Nanobody mutations against a Flavobacteriales DUF493 protein

The target was the DUF493 domain-containing protein from a Flavobacteriales bacterium.

Target sequence: MDKYKGLKEKLSKQEFPCKYMFKFIITQAKLVELNPYFKDAQIKTKPSSKGTYISFTAVVIAVSADEIIERYKSLSHIEGLISL

Starting nanobody, numbered sequentially along the chain: QVQLVESGGGSVQAGGSLRLSCAASGNVSRLVLMGWFRQGPGKEREGVASIIRPLGTIYYTDSVKGRFTISQDNAKNTIYLQMNSLKPEDTAMYFCAGAVRLVGVPLSVDQYDYWGRGTQVTVSS

The predicted pose of the binder on its target:
């Protein structure tokens, strides 16, 4: 079963290169796991009012759908990750 | 180690209502996504409604919008599906599902790691 099938279908309609926004909701404790994957990106974070969750936005210039999919696959070990 | 137990299924005439419950137990803090799926006779399992638990964000399949309502009670680790204006085509086994992360489409079967055994809903004309 391919967890990325729906995303691949959306990306098949996208022209490249393009600006692509990764938007995640994750706990503060897990934030350190995200940063290494987006060193090449414009990053913005916003804490929740309770401080439990972080809105993490990273904008990259993506050259292909495969690049985006591989980025999501590299994050697949992170439990609690919510990709918006 | 998450267990999901559905309840509230049954038989009802068209136009009627039912309320499904799904109690989660075990390591429930891992669940960031919960939802309801259904499988009718001879059909594939399809997403009905889902909720991102920490955010409260809700998704519905088009055929149930305005008729079904998903909700949660985090103190009880339970989600609900209020089904109003039921139609014979809503007849299906309804499954509760849970996931430890969301990547992609919230109503896709592929997103979910844990499944209940299902509860039957039968809507007669």
């Amino acid at each position: 079963m391919d967890k990325y099938k729906g995303l691949k279908e959306k990306l098949s309609k996208q022209e490249f290169p393009c600006k692509y926004m990764f938007k995640f909701i994750i706990t503060q404790a897990k934030l350190v796991e995200l940063n290494p994957y987006f060193k090449d990106a414009q990053i913005k974070t916003k804490p929740s009012s309770k401080g439990t969750y972080i809105s993490f936005t990273a904008v990259v210039i993506a050259v292909s759908a495969d690049e985006i999919i591989e980025r999501y696959k590299s994050l697949s070990h992170i439990e609690g990750l919510i990709s918006l | 180690q998450v267990q999901l137990v559905e309840s509230g299924g049954g038989s009802v005439q068209a136009g009627g209502s039912l309320r499904l419950s799904c109690a989660a137990s075990g390591n429930v803090s891992r669940l960031v996504l919960m939802g309801w799926f259904r499988q009718g006779p001879g059909k594939e399992r399809e997403g009905v409604a889902s909720i991102i638990r920490p955010l409260g964000t809700i998704y519905y399949t088009d055929s149930v919008k305005g008729r079904f309502t998903i909700s949660q009670d985090n103190a009880k680790n339970t989600i609900y599906l209020q089904m109003n204006s039921l139609k014979p085509e809503d007849t299906a086994m309804y499954f509760c599902a849970g996931a430890v992360r969301l990547v992609g489409v919230p109503l896709s079967v592929d997103q979910y790691d844990y499944w209940g055994r299902g509860t039957q809903v039968t809507v007669s004309s």

All structures were computer models, and every effect on binding was predicted from them rather than measured.

Trial 1. R101Y, in the binder's CDR3, ranked about the same as the starting design. Arg101 had rested against target Ser76 and hydrogen-bonded to its backbone, but it also sat near the positive charge of target Lys3. Tyrosine removed that pairing of like charges, gave up the hydrogen bond, and lay against target Lys3, Ser76 and Leu81. The gains and losses may have cancelled, and the starting design remained the current lead.

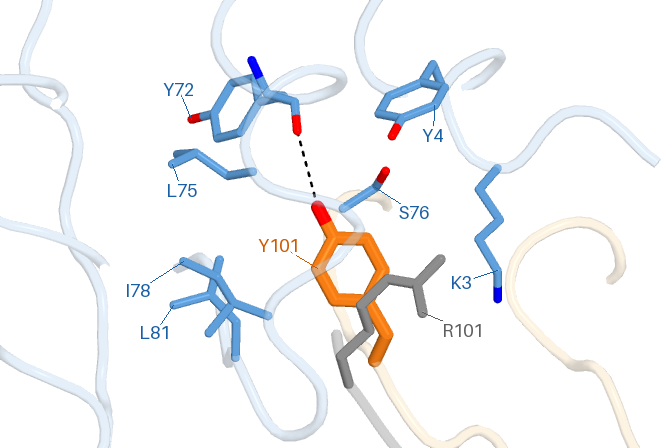
R101Y is shown with the old side chain in gray, the new one in orange and target residues, including Lys3, Ser76 and Leu81, in blue. The close-ups each come from a single predicted structure, whose polar contacts are dashed; the text goes by what most predictions agree on, which may be fewer bonds.

Trial 2. With L55Y/V100S, predicted affinity decreased. In the current lead, Leu55 of CDR2 touched target Ile25, while Val100 of CDR3 leaned on target Glu79 and shared a backbone hydrogen bond with target Gly80. The variant could not be placed reliably on the target, so its contacts were unknown. Either the larger ring at 55 or the smaller, polar side chain at 100 could have been responsible.

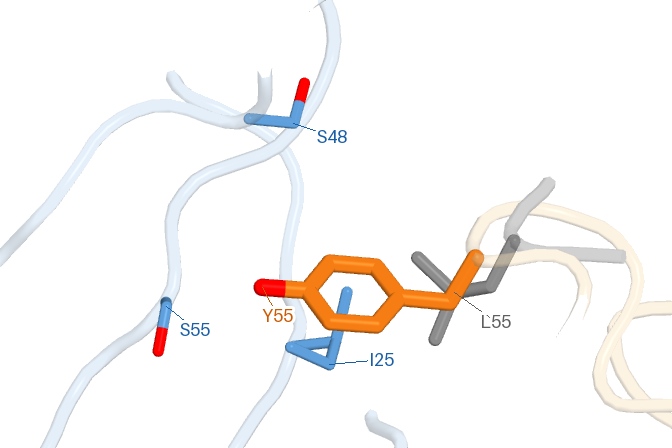
L55Y is shown with target Ile25, Ser48 and Ser55.

Trial 3. V32P, in CDR1, ranked worse than the current lead. Val32 had made nonpolar contact with target Gly80 and Ile82, and the proline variant gave no dependable binding geometry. Proline restricts the backbone and lacks an amide hydrogen, so it may have distorted the loop as well as altering that contact.

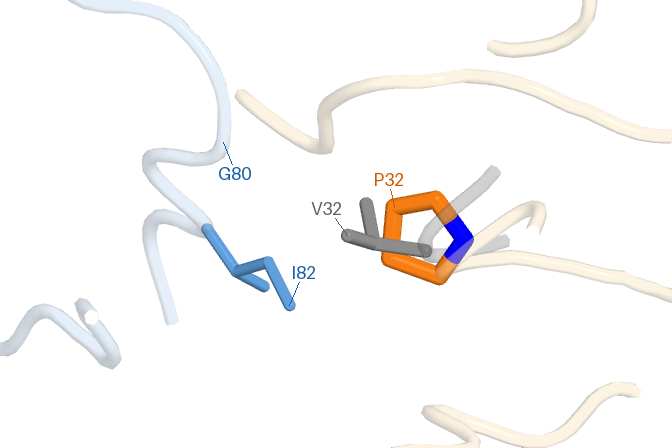
V32P appears beside target Gly80 and Ile82.

Trial 4. L55Y on its own decreased predicted affinity. The model left it unclear what replaced the contact between the binder's leucine and target Ile25. Tyrosine was therefore unfavorable even without V100S, perhaps because its long, rigid side chain was hard to accommodate at this point in CDR2. The separate effect of V100S remained unknown.

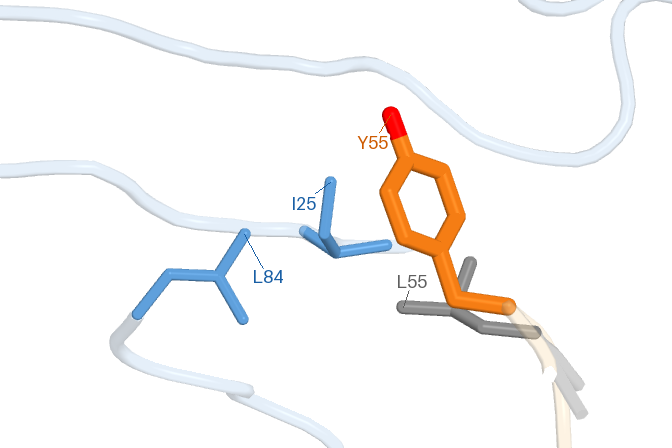
L55Y is drawn with target Ile25 and Leu84.

Trial 5. R101E left predicted affinity essentially unchanged. Reversing the charge replaced the likely repulsion from target Lys3 with a salt bridge, but the arginine's hydrogen bond to target Ser76 disappeared. Binder Val100 also lost its contact with target Glu79, and binder Gln111 its hydrogen bond to the Lys3 backbone. The salt bridge apparently did no more than offset these losses, and the mutation was not kept.

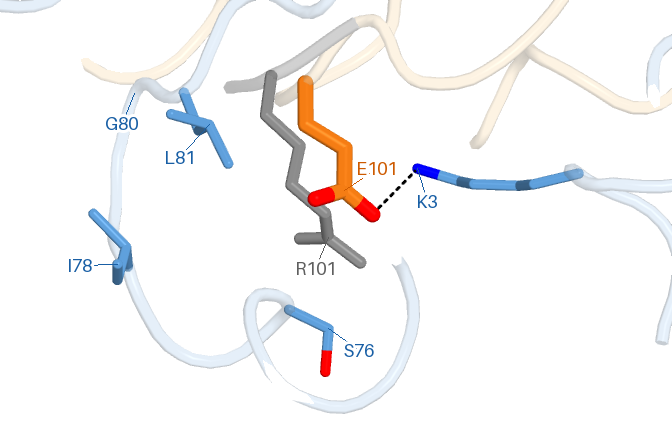
R101E is shown among target Lys3, Ser76, Ile78, Gly80 and Leu81.

Trial 6. The CDR2 pair P54F/L55Y ranked worse. Binder Pro54 had nestled against target Tyr53 and Ile82, next to the contact between Leu55 and target Ile25. With aromatic rings at both positions, the nanobody's placement became uncertain. Since L55Y had already been unfavorable alone, this trial said little about the phenylalanine itself.

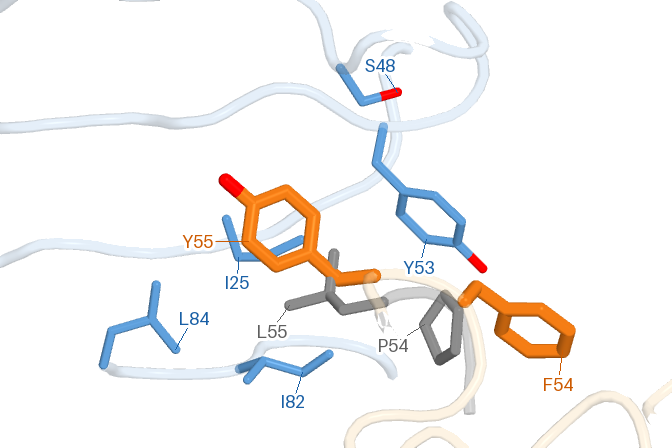
P54F/L55Y appears with target Ile25, Ser48, Tyr53, Ile82 and Leu84.

Trial 7. Predicted affinity decreased with P54N. Proline had offered target Tyr53 and Ile82 a compact nonpolar ring, whereas asparagine is polar and allows the backbone more freedom. No trustworthy complex emerged to show the new contacts, but a poorer hydrophobic fit and a looser CDR2 were both plausible causes.

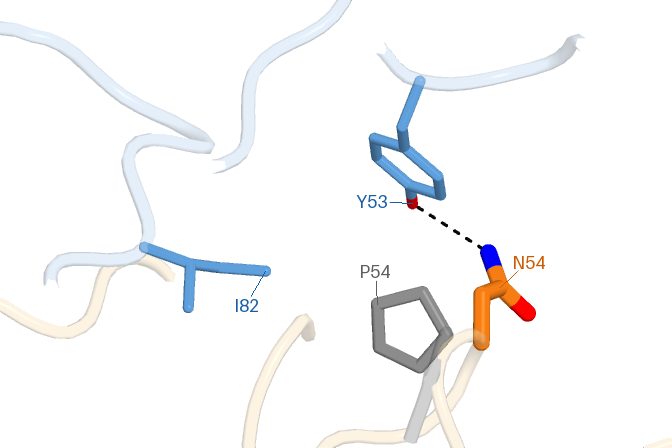
P54N is drawn next to target Tyr53 and Ile82.

Trial 8. D113F, near the end of CDR3, ranked worse than the current lead. Asp113 had formed a salt bridge with target Lys3, which an uncharged phenylalanine cannot make. Losing that attraction or adding a bulky ring may have caused the decline, but the variant's modelled position was too doubtful to distinguish the two.

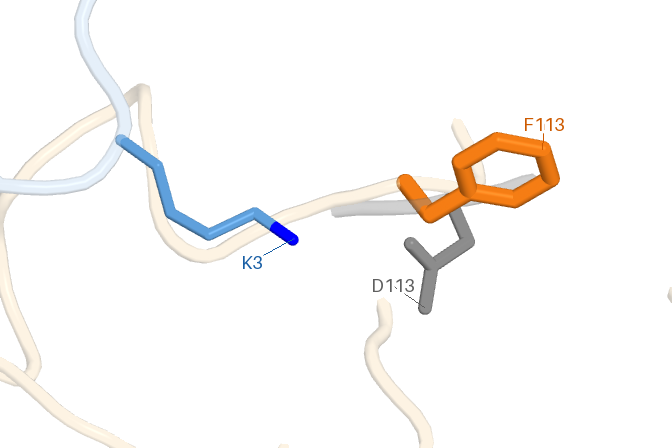
D113F is shown with target Lys3.

Trial 9. V100H decreased predicted affinity. Binder Val100 had lain against target Glu79 while its main chain bonded to target Gly80, and no clear arrangement was found for the histidine variant. Valine's branched side chain favors an extended backbone, so it may have supported that hydrogen bond in a way the larger, more polar histidine did not.

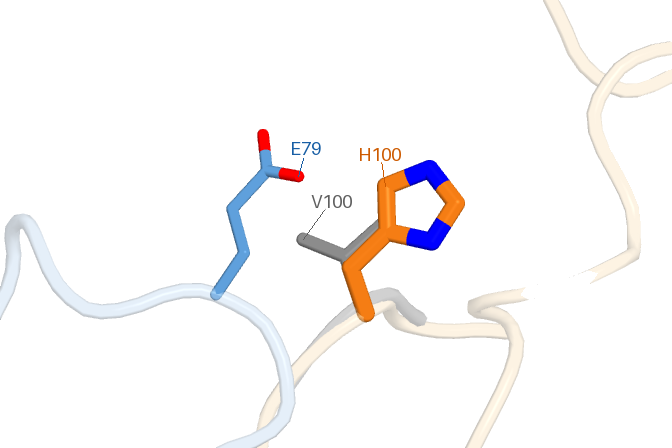
V100H appears alongside target Glu79.

Trial 10. L55G/V105E ranked better and became the current lead. In CDR2, Gly55 gave up the contact with target Ile25 and made no lasting replacement. In CDR3, Val105 had touched only target Gly6, whereas Glu105 met both Lys3 and Gly6, paired its backbone with that of Lys3, and hydrogen-bonded to the backbone of target Leu7. Binder Ser108 also came against Lys3, although Val103 lost contact with target Tyr4 and Gln111 lost its bond to the Lys3 backbone. A closer fit to the target's N-terminal segment was a reasonable explanation, but neither mutation was tried alone, so the credit belonged to the pair.

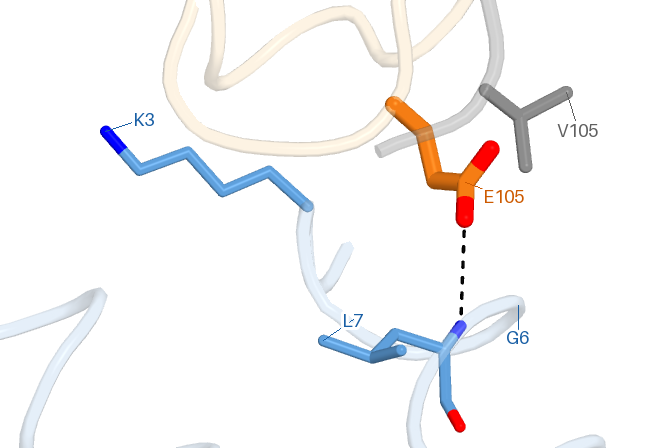
V105E is shown with target Lys3, Gly6 and Leu7.

Trial 11. G104L, made on this new lead, ranked worse. Gly104 in CDR3 had only grazed target Lys3 and Tyr4, and the leucine variant had no well-defined position on the target. Glycine fits tight spaces and adopts backbone angles that other residues resist, so it may have mattered to the loop's shape despite making so little contact.

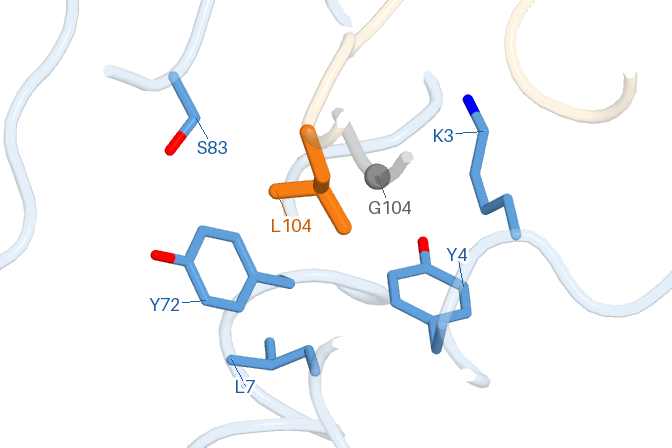
G104L is drawn amid target Lys3, Tyr4, Leu7, Tyr72 and Ser83.

Trial 12. With L102N, predicted affinity decreased sharply. Leu102 in CDR3 had made main-chain hydrogen bonds with target Leu81 and Ser83 while resting on Ile82 between them. The new contacts could not be established. Asparagine is close to leucine in size and could in principle make the same backbone bonds, so the result suggested that a hydrophobic side chain was needed to hold this pairing in place.

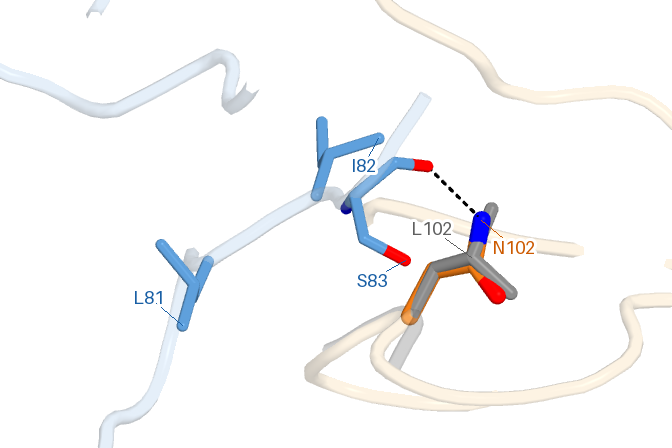
L102N appears with target Leu81, Ile82 and Ser83.

Trial 13. I52D/R101L ranked far worse. In the current lead, Ile52 of CDR2 touched target Ile82, and Arg101 ran along target Ser76 to Glu79, hydrogen-bonding to the backbones of Ser76, His77 and Ile78. The variant yielded no credible binding mode. Aspartate would have put a charge beside a hydrophobic target residue, and leucine's side chain cannot form hydrogen bonds. Either could have been costly, and the trial did not separate them.

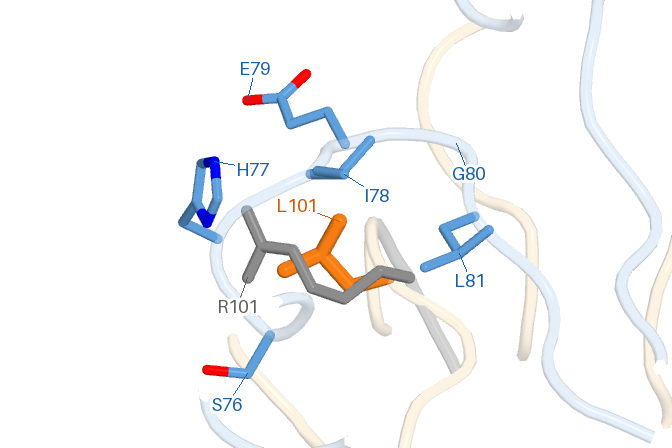
R101L, with the variant laid onto the earlier design's pose, is shown beside target Ser76 through Leu81.

Trial 14. The CDR3 pair V100D/V109T brought a large decrease in predicted affinity. Val100 had sat against target Glu79, whereas Val109 had merely brushed target Met1. Repulsion between the new aspartate and Glu79 was a natural suspect, and every variant that replaced Val100 had fared poorly. Still, the complex was not modelled with confidence, and a contribution from V109T could not be excluded.

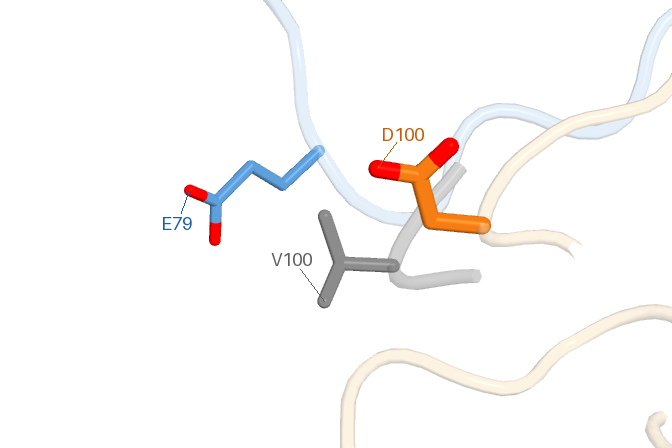
V100D is drawn beside target Glu79.

Trial 15. S108F ranked worse than the current lead. Ser108 in CDR3 had been in contact with target Lys3 since trial 10, and where the phenylalanine would sit remained unresolved. A large hydrophobic ring may have been a poor substitute for a small hydroxyl group so close to the target's charged N-terminus.

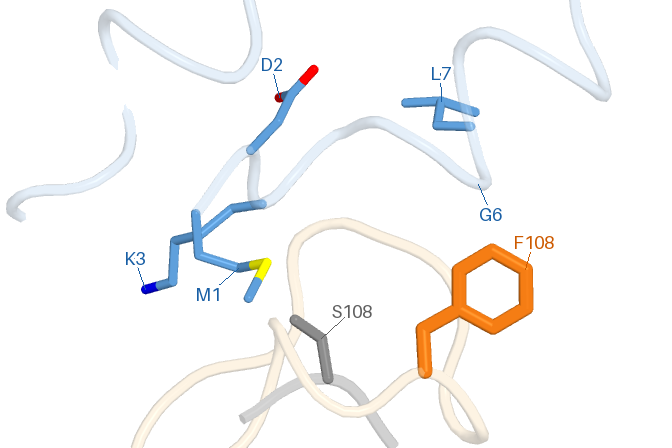
S108F is shown with target Met1, Asp2, Lys3, Gly6 and Leu7.

Trial 16. R101N increased predicted affinity and was carried into the current lead. Arginine had stretched along target Ser76 to Glu79. The shorter asparagine kept hydrogen bonds to the backbones of Ser76 and Ile78, dropped the one to His77, and settled against target Leu81. Elsewhere, binder Asp110 gained a hydrogen bond to the backbone of target Met1. A compact, neutral amide seemed to suit this stretch of target backbone, perhaps because it needed less ordering than a flexible arginine. Tyrosine and glutamate, tried on the starting design, had made no such bonds and brought no gain.

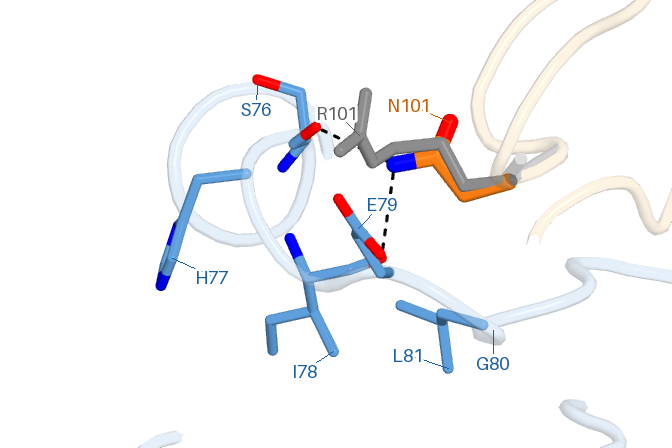
R101N appears with target Ser76, His77, Ile78, Glu79, Gly80 and Leu81.

Trial 17. V103L, at the next CDR3 position, ranked better and became the current lead. Valine had contacted target Tyr72 and Ser76. Leucine kept Ser76 and exchanged Tyr72 for target Leu75 and Leu81. Its extra reach probably let it fit the hydrophobic surface where the target's helix meets the following loop. The gain came even though binder Asp110 lost its recent hydrogen bond to target Met1.

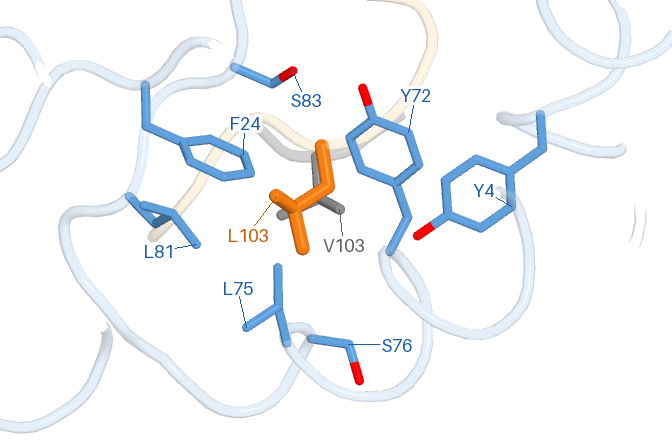
V103L is drawn among target Tyr4, Phe24, Tyr72, Leu75, Ser76, Leu81 and Ser83.

Trial 18. T57R, in CDR2, ranked about level with the current lead. Thr57 had made no consistent contact with the target, and arginine only skimmed target Leu84. Binder Asp110 picked up a hydrogen bond to the backbone of target Asp2, without evident benefit. Position 57 seemed too peripheral for this mutation to matter, and threonine was retained.

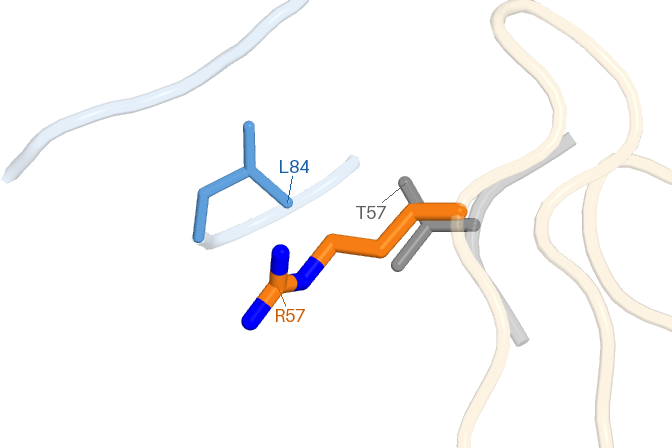
T57R is shown near target Leu84.

The best design overall came from trial 17. It carried L55G/R101N/V103L/V105E, ranked far better than the starting nanobody, and had a confidently predicted interface.

Final sequence: QVQLVESGGGSVQAGGSLRLSCAASGNVSRLVLMGWFRQGPGKEREGVASIIRPGGTIYYTDSVKGRFTISQDNAKNTIYLQMNSLKPEDTAMYFCAGAVNLLGEPLSVDQYDYWGRGTQVTVSS

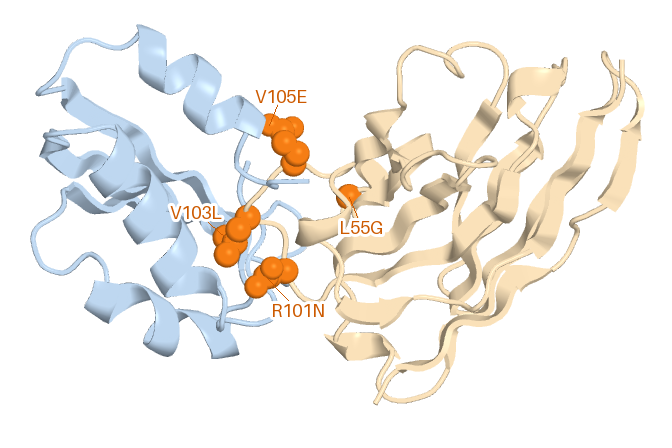
The whole final complex is shown with the target in pale blue, the binder in pale orange and the side chains that differ from the start as orange spheres.

Taken together, the predictions favored a binder whose CDR3 paired its backbone with the target loop from Gly80 to Ser83. Binder Val100 and Leu102 carried that pairing, and their aliphatic side chains were best left in place. Binder Val32, Ile52 and Pro54 joined Leu102 in a nonpolar cluster around target Ile82, while binder Arg30, which was never varied, formed a salt bridge with target Glu79. Alongside this core, the preferred residues were a short amide at binder position 101, to bond with the backbones of target Ser76 and Ile78, and a leucine at 103, to reach target Leu75 and Leu81.

At the target's N-terminus, the predictions favored polar and acidic partners. Binder Glu105, which arrived together with Gly55, made a backbone bond to target Lys3, and binder Ser108, Asp110 and Gln111 gathered around the same lysine. Aspartate was also preferred to phenylalanine at binder position 113, although its salt bridge was not among the final contacts.

The mutations to avoid most were polar or charged replacements in the hydrophobic core. The largest predicted losses came from L102N alone and from the pairs containing I52D or V100D. The predictions also disfavored proline at binder position 32, asparagine at 54, and added bulk in the form of tyrosine at 55, histidine at 100, leucine at 104 or phenylalanine at 108.